# Redesigning a minibinder against a DUF3846 domain

The binder covered a largely helical, hydrophobic surface, bordered by loops bearing charged side chains, on a DUF3846 domain-containing protein from Micrococcales.

Target sequence: MKLMGIRATADGRADGVVVNVGTSVLAGLQAQIGCGVVDVVRLPNGIEAWVDDNGAYTAEVNPAATVAAVVLGRSRTADPLYGPVLFLSADRAGDVRSLSPDQYKAVTAAFEQAHAALERAEALSAALHQ

Starting binder, 75 residues: MDRDRRRLRDGAYIDENGNFRRRGGYGRRRAEDDDDISQFLELLIKLALDDDLSPDEEERLVPYYRRFFDYPRRR

The binder's second helix lay across target P63, V67 and V70, while its third followed the target helix carrying A121, L124 and S125. All structures and effects on binding described here came from computation, not experiment. Each round altered the current lead, the best binder up to that point.

## Round 1: R to K at position 7

Changing R to K at position 7 was predicted to be neutral. Neither side chain, in the binder's first helix, made lasting contact with the target, and the starting design remained the lead.

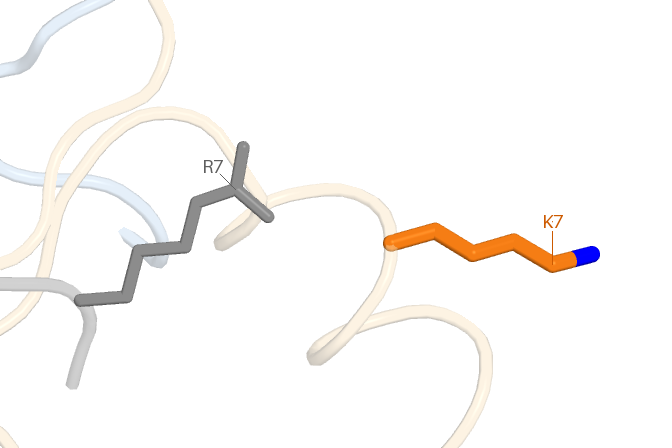
R to K at position 7, with the old side chain gray and the new orange; target residues, blue in these close-ups, are too distant to appear. Dashes in these pictures mark polar contacts in a single prediction; the discussion ignores those that don't recur across predictions.

## Round 2: N to K at position 19

The change of N to K at position 19 was expected to leave affinity much the same, and was dropped. This site in the binder's second strand engaged the target with neither residue, although the pose moved.

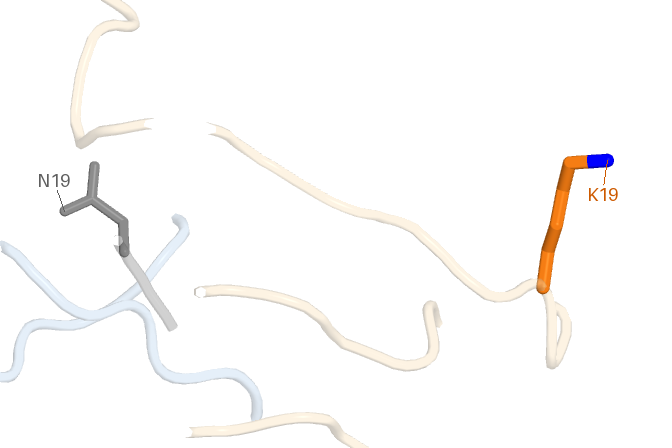
N to K at position 19, with no target residue near enough to draw.

## Round 3: L to F at position 49

A neutral effect was predicted for L to F at position 49, in the second helix. Leucine had only grazed target V71 and R76, whereas the ring rested on V70 and V71. However, binder R66 lost its hydrogen bond to the backbone of target S125, perhaps cancelling the gain. The lead was unchanged.

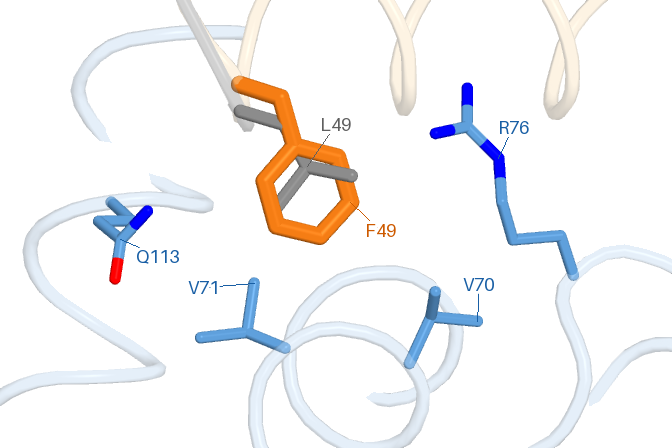
L to F at position 49, beside target V70, V71 and R76.

## Round 4: R to P at position 23, L to K at position 41, L to F at position 49

Together, R to P at position 23, L to K at position 41 and L to F at position 49 were expected to enhance affinity greatly, and this design became the current lead.

In the second helix, L41 had packed against target P63, T66 and P80. K41 retained T66 and hydrogen-bonded to the backbone of target R76 and A78. Lysine suits such a border, since its hydrocarbon stem can pack while its amino group reaches backbone carbonyls. Binder F49 again covered target V70 and V71, while P23, in a binder loop, only brushed target D39.

As the binder resettled, its F40 gained target P63 and its F69 gained target D11 and G12, although its R29 left target Y57 and its I45 left target V67. No single change could be credited, and F49 alone had been insufficient.

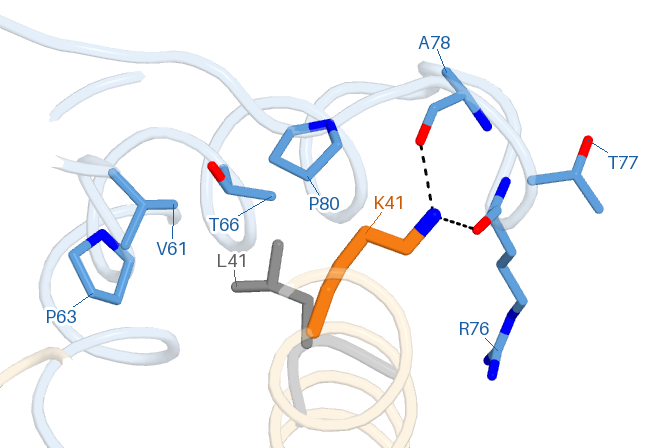
L to K at position 41, among target residues including T66, R76 and A78.

## Round 5: Y to W at position 65

Changing Y to W at position 65, in the third helix, was predicted to be strongly deleterious and was rejected. Both rings met target L118, A121, E122 and S125, but the bulkier indole may have displaced the helix. Despite new contacts elsewhere, binder V62 lost target L124, and binder F69 lost target D11 and G12.

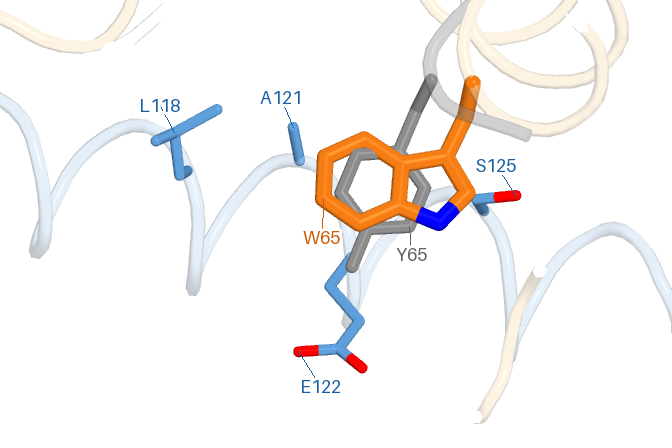
Y to W at position 65, against target L118, A121, E122 and S125.

## Round 6: Y to A at position 65

The change of Y to A at position 65 was expected to reduce affinity sharply, so tyrosine stayed. Alanine scarcely reached target A121 and S125, and binder F69 slipped from target D11, G12 and P63. A methyl group probably left too much of the ring's space empty.

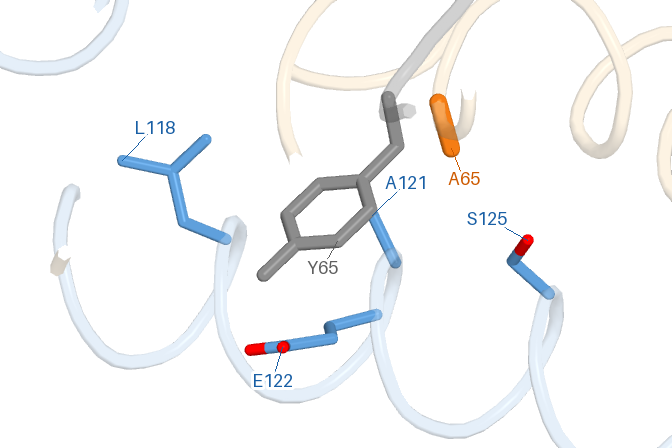
Y to A at position 65, facing target L118, A121, E122 and S125.

## Round 7: L to I at position 44, F to Y at position 49, E to D at position 58

Combining L to I at position 44, F to Y at position 49 and E to D at position 58 was predicted to be highly deleterious, and the set was discarded. In the lead, L44 had contacted target V67 and L118, F49 target V70 and V71, and E58 target L124. The variant could not be placed reliably on the target, so its contacts offered no explanation.

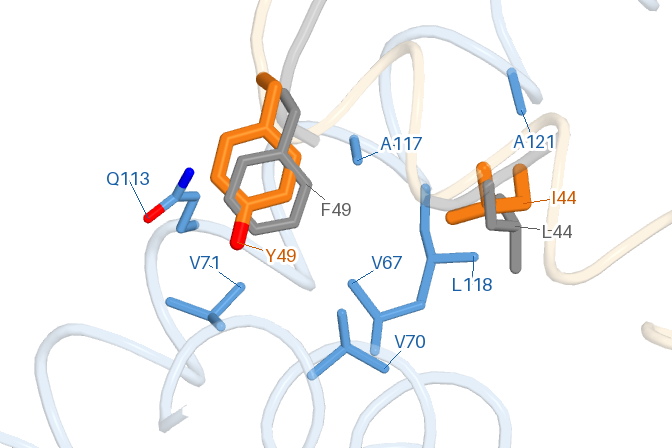
L to I at position 44 and F to Y at position 49, near target V67, V70, V71 and L118.

## Round 8: Y to N at position 65

With Y to N at position 65, affinity was expected to fall steeply, and the lead stood. Asparagine kept target E122 and S125 but lost the nonpolar L118 and A121. Taken with tryptophan and alanine, this suggested that the site preferred a ring of about tyrosine's size.

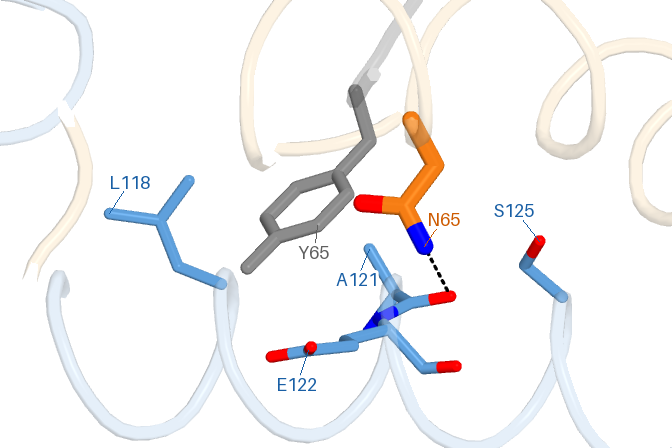
Y to N at position 65, alongside target L118, A121, E122 and S125.

## Round 9: R to Q at position 6

Changing R to Q at position 6 was predicted to be neutral and was not kept. This first-helix arginine had only skimmed target A93, and glutamine made no persistent contact, so little seemed at stake.

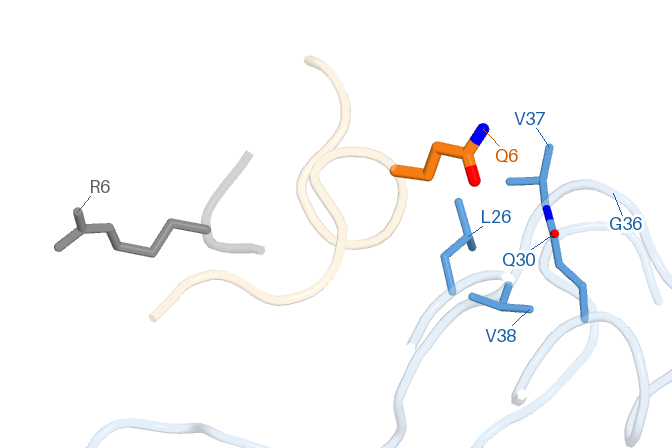
R to Q at position 6, with target L26, Q30, G36, V37 and V38.

## Round 10: F to V at position 68

A strongly deleterious effect was predicted for F to V at position 68, and phenylalanine was retained. Valine still touched target V61, but binder V62 lost target L124 and binder F69 lost target D11 and G12. The smaller, beta-branched residue may have supported the third helix less well.

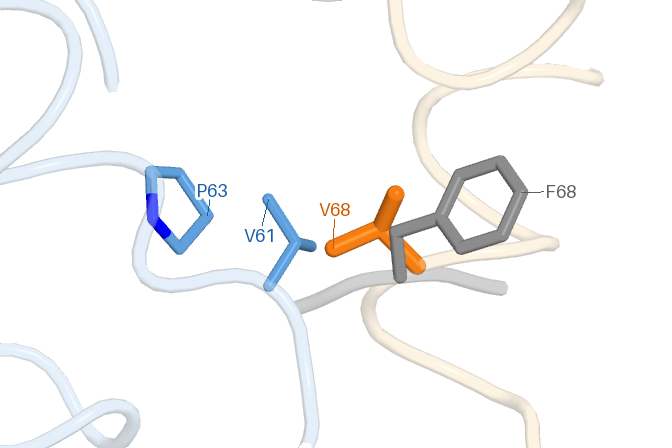
F to V at position 68, next to target V61 and P63.

## Round 11: Y to K at position 26, D to E at position 51, E to M at position 58

The combination of Y to K at position 26, D to E at position 51 and E to M at position 58 was expected to reduce affinity greatly and was rejected. In the binder's loops, K26 gave up a glancing contact with target D53, while E51 formed a salt bridge with target R76. Binder M58 lost glutamate's packing against target L124 and only grazed L128. This round could not separate their contributions.

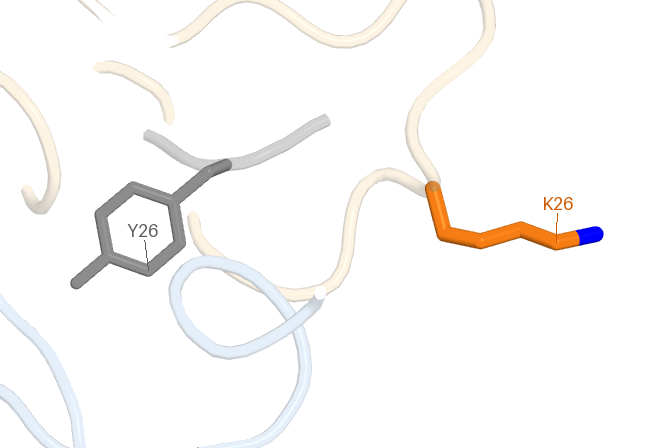
Y to K at position 26, with no target residue within drawing range.

## Round 12: R to Q at position 73

Changing R to Q at position 73, in the third helix, was predicted to be deleterious, so arginine stayed. It had rested against target D11, whereas glutamine found no stable partner. Arginine's length and positive charge probably suited that acidic loop residue.

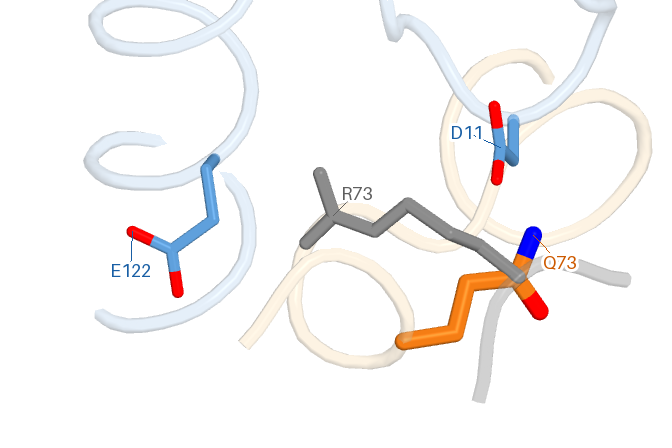
R to Q at position 73, with target D11 and E122.

## Round 13: F to M at position 40

The change of F to M at position 40, in the second helix, was expected to reduce affinity severely and was discarded. Methionine contacted target V61 instead of P63, while binder F68 lost V61 and binder F69 lost target D11 and G12. Aromatic rings pack well against proline, and that pairing may have steadied the neighboring contacts.

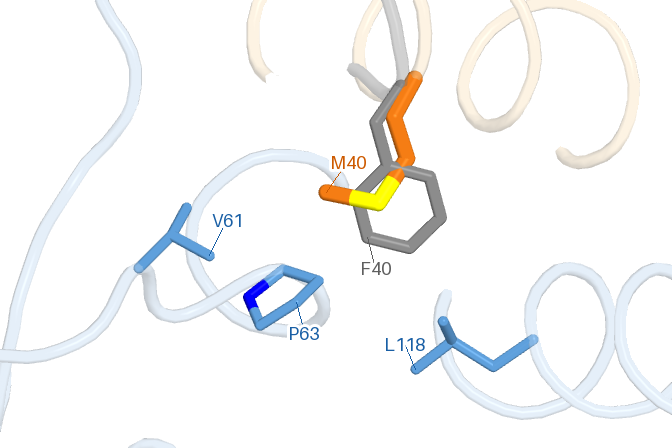
F to M at position 40, near target V61, P63 and L118.

## Round 14: D to E at position 51

On its own, D to E at position 51 was predicted to be beneficial, and the variant became the current lead. Aspartate had made no lasting contact from this loop, but glutamate formed a salt bridge with target R76, presumably through the reach of its extra methylene. The loss in round 11 therefore probably involved the accompanying changes.

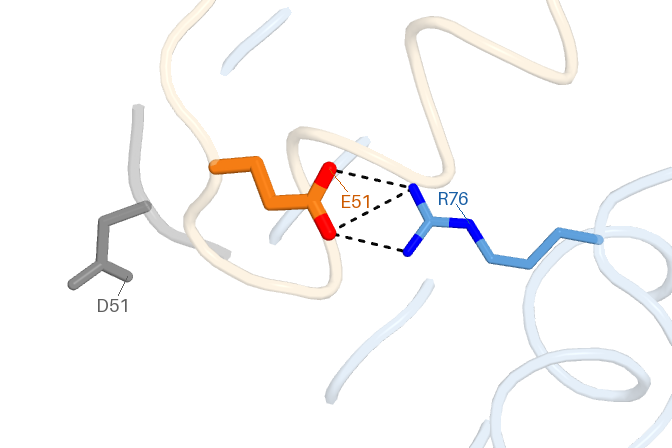
D to E at position 51, beside target R76.

## Round 15: E to D at position 58

Changing E to D at position 58, in the third helix, was expected to reduce affinity sharply, and glutamate was kept. Packing against target L124 dwindled to a light touch on L124 and L128. Binder V62 also lost target L124, and binder Y65 lost target L118. Glutamate's particular shape seemed important, and its removal may have contributed in rounds 7 and 11.

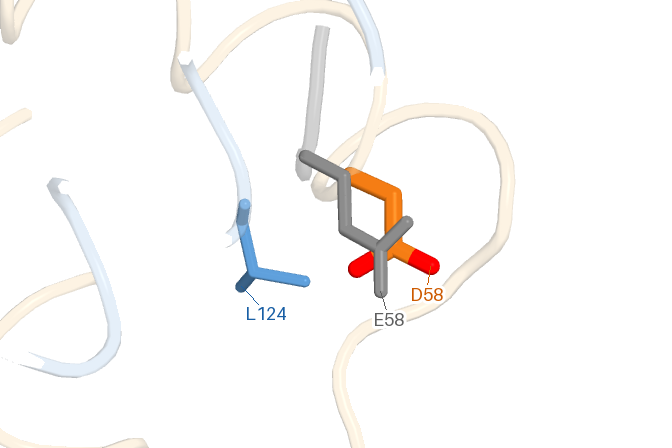
E to D at position 58, facing target L124.

## Round 16: N to K at position 19, I to V at position 37, D to E at position 70

Together, N to K at position 19, I to V at position 37 and D to E at position 70 were predicted to be strongly deleterious, and none was kept. In the second helix, V37 met target V61 and P80 as isoleucine had, while the other positions stayed off the interface. The binder moved, but the contacts did not explain the loss.

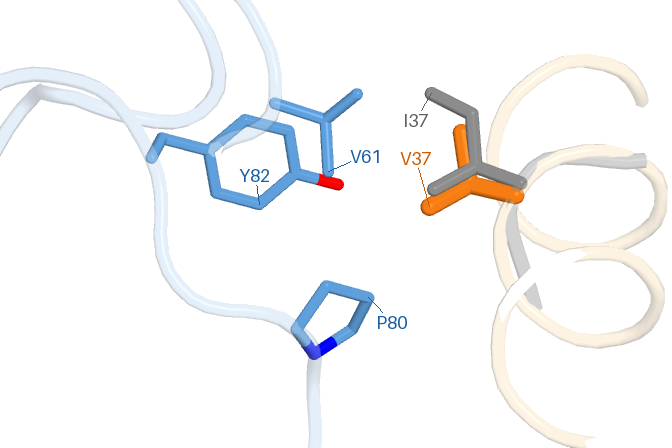
I to V at position 37, near target V61, P80 and Y82.

## Round 17: F to V at position 20

Affinity was expected to change little with F to V at position 20, and the lead stood. This strand residue had touched the target in the starting design but no longer did so steadily in the current lead, and neither did valine.

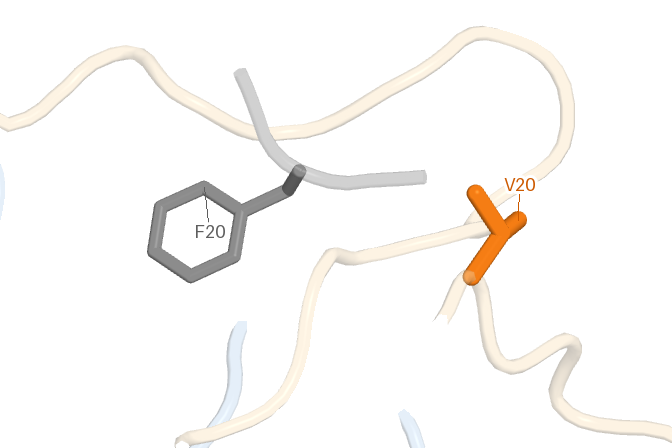
F to V at position 20, with no target residue close enough to show.

## The final design and the target's preferences

The best design came from round 14 and was expected to have much greater affinity than the start. It carried R to P at position 23, L to K at position 41, L to F at position 49 and D to E at position 51.

Final sequence: MDRDRRRLRDGAYIDENGNFRRPGGYGRRRAEDDDDISQFKELLIKLAFDEDLSPDEEERLVPYYRRFFDYPRRR

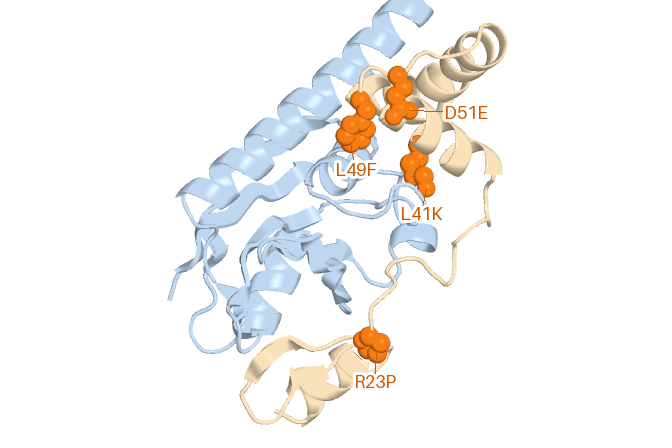
The final complex, with the target pale blue, the binder pale orange and the changed side chains as orange spheres.

The predictions favored a broad hydrophobic face built from the binder's second and third helices, including I37, L44, I45, L47, L61, V62 and F69. Single changes supported aromatic residues within it: binder F40 on target P63, binder F68 on target V61, and binder Y65 across target L118, A121, E122 and S125.

Around that face, they favored long charged side chains, with binder E51, E58 and R73 meeting target R76, L124 and D11, respectively. Binder K41, bonded to the target's loop backbone, and F49, over target V70 and V71, were supported only jointly with P23.

The predictions argued against enlarging or shrinking binder Y65, removing the rings at positions 40 and 68, or shortening E58 or R73. Single changes away from the interface, at positions 6, 7, 19 and 20, offered no predicted gain.